# Substitutions in a nanobody directed at ribonuclease VapC

The target is ribonuclease VapC from Pseudomonadota: MPWGWRHAACLAERSSVPGAPTPYPCRDRRRHRSRAKRVGLIYLDANLLIYVVEEVPEFASRVTRRIEAVVRSGNERFAISPLVKMECLVGPVRSGDLALQGYFETFFLRLATLAMPEAVYRNGAILRARFGLRTPDALHLACAQHHGCQALWTNDERLTRAGLGLAKNILSDPA

The starting binder is a 113-residue nanobody (VHH): DVQLQASGGGSVQAGGSLRLSCVASQNTISDALLGWYRQVPGSQRERVALIFKGDTKYAGSVEGRFTISRDNAKNSIYLQMNNLKPEDSAVYYCRALLLIEYWGQGTQVTVSS

The site is mostly helical. Target residues V52 to V71 supply aliphatic side chains and the acidic E55 and E68, while S95 to R110 include the aromatic Y103 and F107. An N-terminal loop adds W3 and W5. Numbering is sequential along each chain and follows no antibody scheme. All structures and binding effects described here are computed, not measured.

## 1. R95K

R95K, in CDR3, leaves the prediction essentially unchanged. Lysine keeps the salt bridge that arginine makes with target E55, suggesting that either positive side chain serves. Binder E101 also comes close to the like-charged target E55. The starting design remains the current lead.

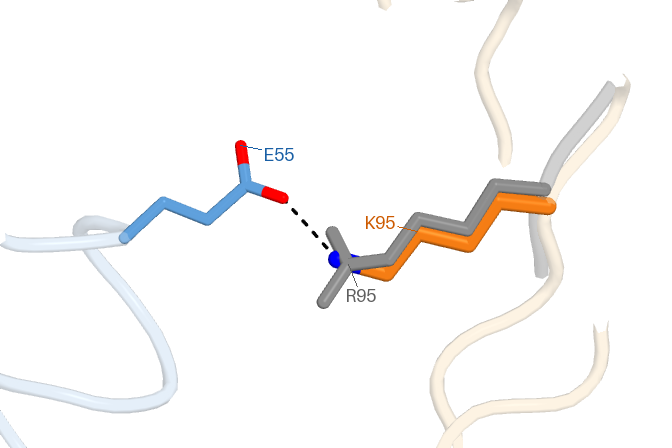
R95K beside target E55, with the old side chain in gray, the new one in orange and target residues in blue. Here and below, any dashes link polar atoms that lie close in one sampled model; a bond that most other predictions lack is treated as absent in the text.

## 2. D31H

The CDR1 substitution D31H is expected to hurt and is not kept. Aspartate rests against target T106, whereas histidine only grazes T106 and R110. The ring may fit less well, and it removes a negative charge near a target arginine.

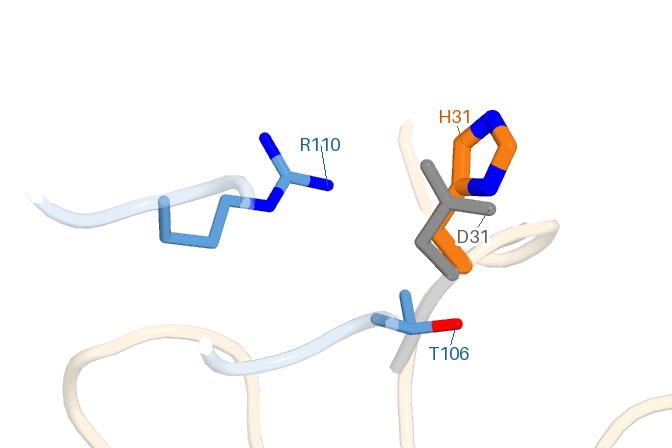
D31H with target T106 and R110, the old binder superimposed on the new pose.

## 3. L33Q

L33Q, also in CDR1, comes out behind in the prediction. Glutamine still lies against target Y103, as leucine does, and binder D31 gains a salt bridge with target R110. The likely cost is a polar amide where a hydrocarbon better suits the aromatic ring.

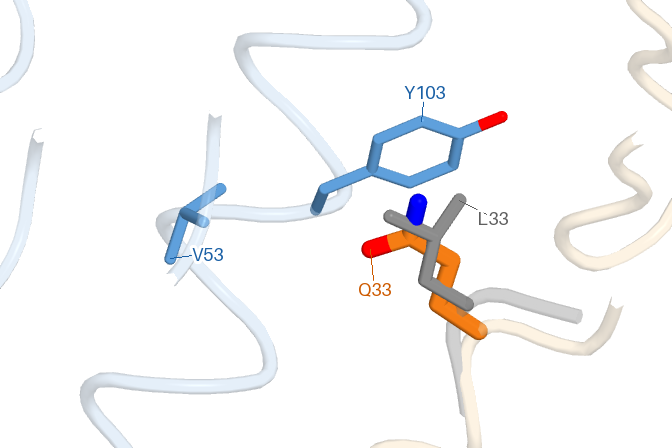
L33Q with target V53 and Y103.

## 4. F52L

In CDR2, F52L is predicted to destabilize the complex greatly. Phenylalanine covers target G102 and Y103, where the glycine leaves room for a flat ring against the helix. Branched leucine may match that surface poorly, but the variant has no reliable pose in which to check this.

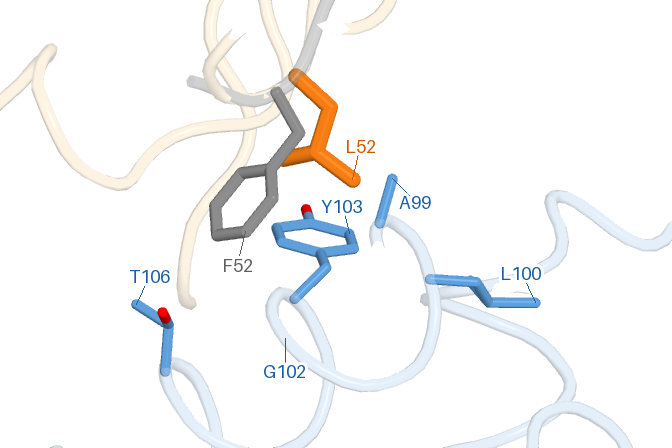
F52L with target A99, L100, G102, Y103 and T106.

## 5. L33V

By the score, the CDR1 variant L33V is far inferior. The binder cannot be placed with confidence, so valine's contacts are unknown. Shorter than leucine and branched nearer the backbone, it may fail to reach target Y103.

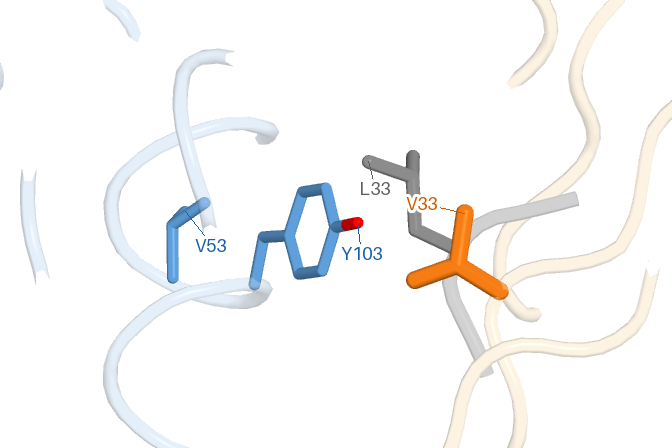
L33V with target V53 and Y103.

## 6. L33V+L99N

L33V+L99N, spanning CDR1 and CDR3, falls far behind the starting design in the prediction. Besides shortening the side chain that meets target Y103, it puts an amide in place of a leucine lying against target I67, V71, F107 and R110. No dependable pose emerges. Since L33V alone already carries a large penalty, the effect of L99N is unclear.

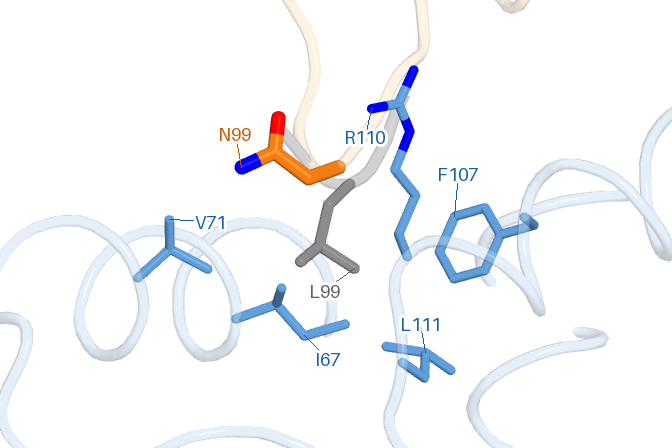
L99N with target I67, V71, F107, R110 and L111, the variant superimposed on the earlier design's pose.

## 7. F52H+D55N

The CDR2 pair F52H+D55N is predicted to stabilize the complex greatly and becomes the current lead. Histidine keeps a flat ring against target G102 and Y103, reaches A99 and adds a hydrogen bond to the Y103 backbone. Neutral asparagine retains aspartate's contact with target A99 and extends it to target L98.

The pose also shifts. Binder L33 and L50 meet target L100, and binder K57 trades its salt bridge with target D97 for a hydrogen bond to the target S95 backbone. Binder Y37 and R47 lose their polar links to target E55. Neither substitution is tested alone, so the gain belongs to the pair.

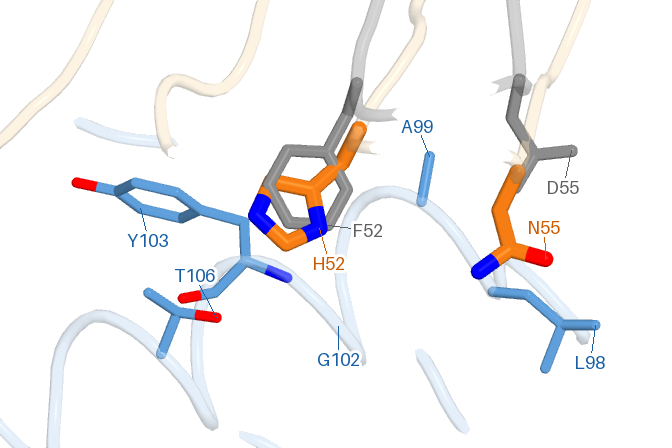
F52H+D55N with target L98, A99, G102, Y103 and T106.

## 8. L99G

L99G, in CDR3, comes out ahead in the prediction and is carried forward. Leucine's contacts with target F107 and R110 disappear, and the backbone hydrogen bond to target Y103 passes from binder L98 to G99. Glycine's small size and conformational freedom may let the loop settle more comfortably, outweighing the lost packing.

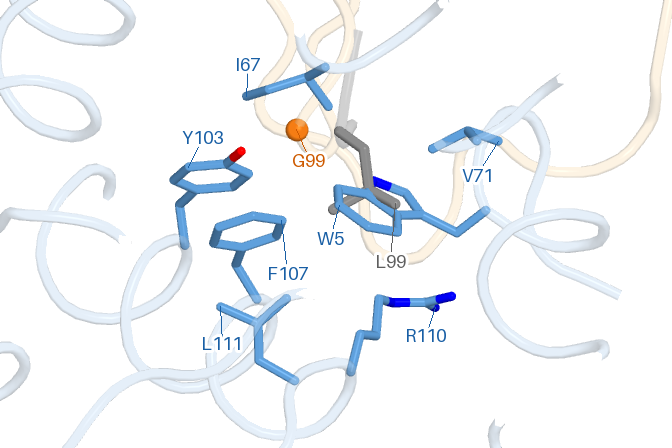
L99G with target W5, I67, V71, Y103, F107, R110 and L111.

## 9. Y102L

At the end of CDR3, Y102L is expected to hurt severely and is discarded. Tyrosine lies against target W3, while leucine finds no lasting partner. An unfavorable approach of binder D1 to target E68 also disappears, but this does not compensate. The tryptophan probably favors a broad aromatic neighbor.

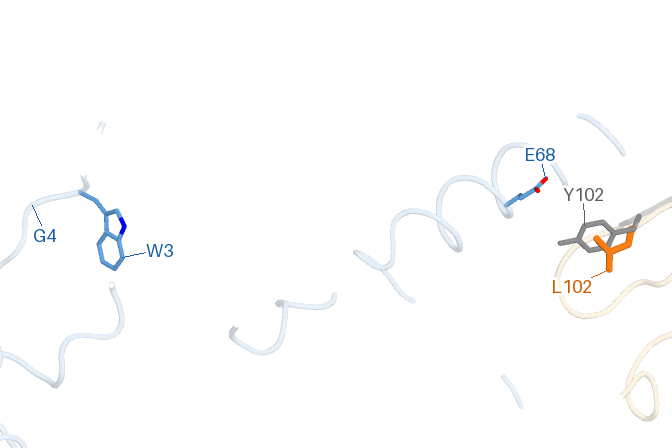
Y102L with target W3, G4 and E68.

## 10. E101Q

The CDR3 substitution E101Q is superior by the score and joins the current lead. Both side chains contact target T64, which binder I100 now touches too. Glutamine keeps glutamate's length without its charge, plausibly easing repulsion near the target's acidic E55.

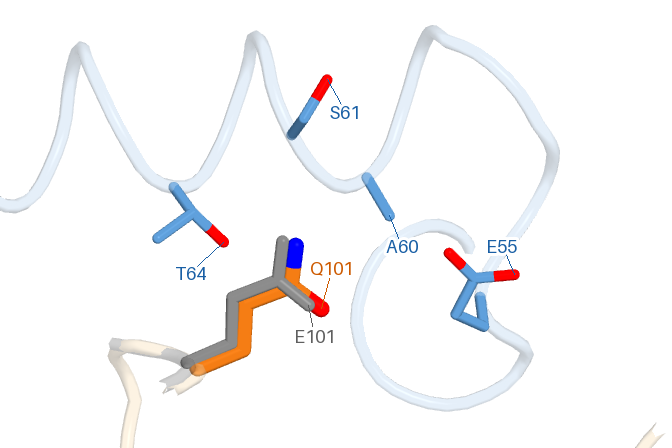
E101Q with target E55, A60, S61 and T64.

## 11. G99L

G99L returns leucine to this CDR3 position and is predicted to destabilize the complex sharply. It contacts target I67, V71, F107 and L111, but glycine's backbone hydrogen bond to target Y103 is lost and the pose shifts. Binder Y37, R47 and K57 recover their original polar contacts, while binder L33 and L50 leave target L100 and binder H52 leaves target A99. The bulk appears to push the binder into a less favorable seating, and G99 stays.

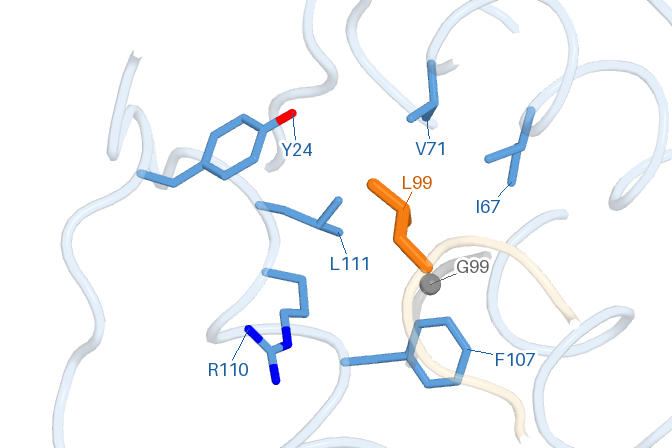
G99L with target Y24, I67, V71, F107, R110 and L111, the old binder superimposed on the new pose.

## 12. G99A

G99A, at the same position, is inferior to the current lead by the score. Alanine only brushes target F107, and the backbone hydrogen bond to target Y103 reverts to binder L98. Binder D31 loses target T106 and R110, and binder L33 loses target L100. Even a methyl group seems enough to disturb the fit.

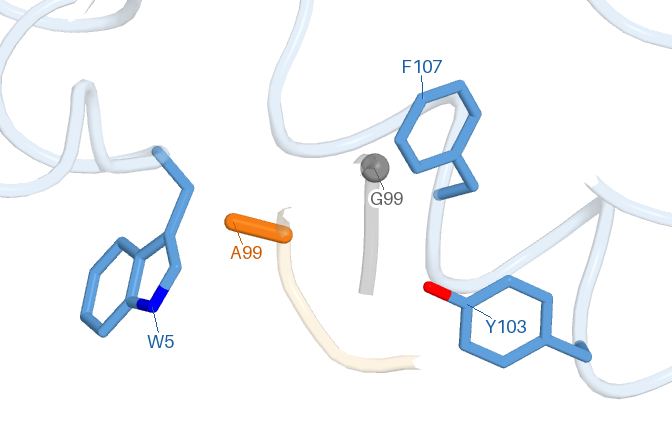
G99A with target W5, Y103 and F107.

## 13. T28V

In CDR1, T28V comes out about level in the prediction and is not adopted. Threonine touches target P2 and makes a backbone hydrogen bond to target W3, whereas valine holds no steady contact. A new contact between binder I100 and target W3 may offset the loss.

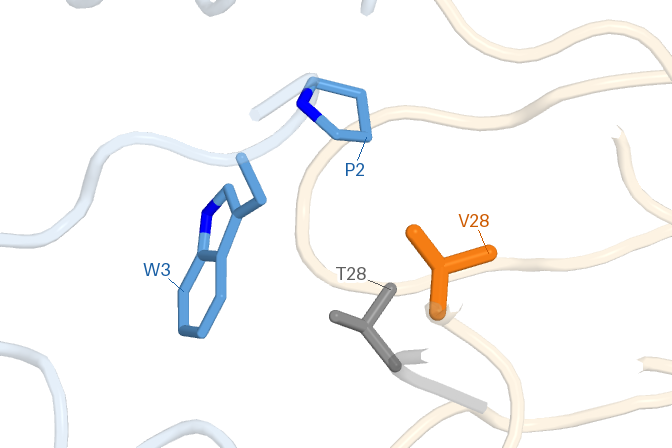
T28V with target P2 and W3.

## 14. Q101N

Shortening the CDR3 amide with Q101N is expected to hurt, so glutamine stays. Asparagine leaves target T64 and forms hydrogen bonds to target E55 and the V52 backbone, while binder R47 gains a salt bridge with target D97. However, binder L50, L97 and L98 lose contact with target L100, V52 and R110, respectively. The new polar bonds apparently do not repay that lost packing.

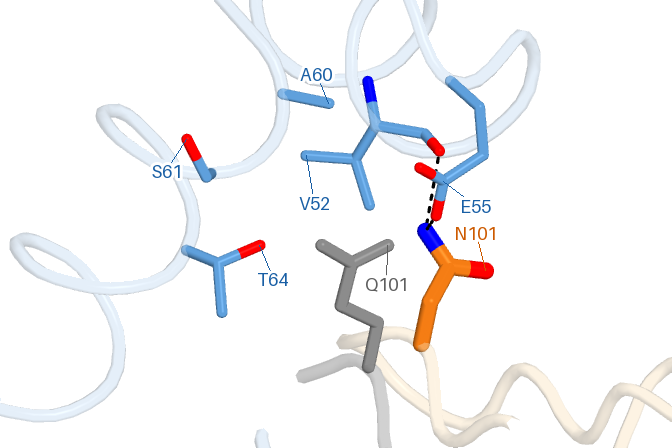
Q101N with target V52, E55, A60, S61 and T64.

## 15. L98F

L98F, in CDR3, is predicted to stabilize the complex and is retained. Phenylalanine preserves leucine's contacts with target W3 and R110 and its backbone hydrogen bond to W5, and adds packing against W5, T106 and F107. The larger ring seems to fill an aromatic-rich space between the target's N-terminal loop and helix. Binder N27 and A32 also reach target W3, and binder R47 bonds to the target V53 backbone. In exchange, binder L33 and L50 leave target L100, and binder I100 leaves target T64.

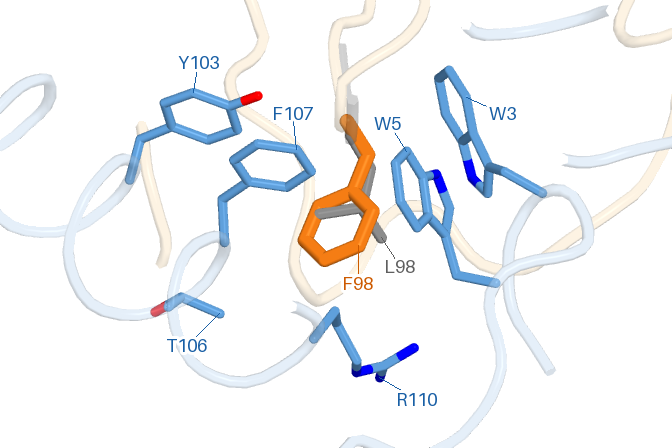
L98F with target W3, W5, Y103, T106, F107 and R110.

## The resulting design and the target's preferences

The best design carries F52H+D55N+L98F+L99G+E101Q. It comes out far ahead of the start in the prediction, with a confidently modelled interface.

Its sequence is: DVQLQASGGGSVQAGGSLRLSCVASQNTISDALLGWYRQVPGSQRERVALIHKGNTKYAGSVEGRFTISRDNAKNSIYLQMNNLKPEDSAVYYCRALFGIQYWGQGTQVTVSS

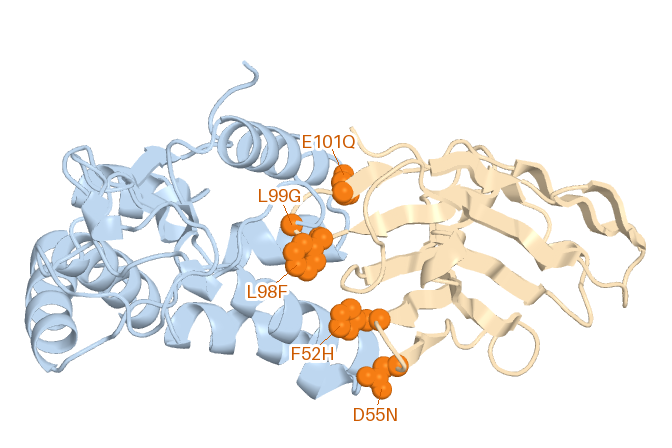
The final complex, with the target in pale blue, the binder in pale orange and side chains that differ from the start as orange spheres.

The predictions favor a binder that surrounds target Y103, using leucines at 33 and 97, a flat ring at 52 and the backbone of glycine at 99. In CDR2, H52 paired with N55 is the best combination tried. Aromatic side chains at binder 98 and 102 suit the target's tryptophan-bearing loop. Binder 101 does best with glutamine's length and neutrality beside target T64, and aspartate is preferred to histidine at binder 31, near target T106 and R110. Binder Y37, R47 and R95 engage target E55 in the final model, and lysine at 95 serves about equally in the starting design.

The predictions disfavor a shorter or polar side chain at binder 33, leucine in place of the rings at 52 or 102, added bulk at 99, and an acidic or shortened side chain at 101. Extra hydrogen bonds or hydrophobic contacts are not in themselves expected to help, since their value appears to depend on how the rest of the binder sits.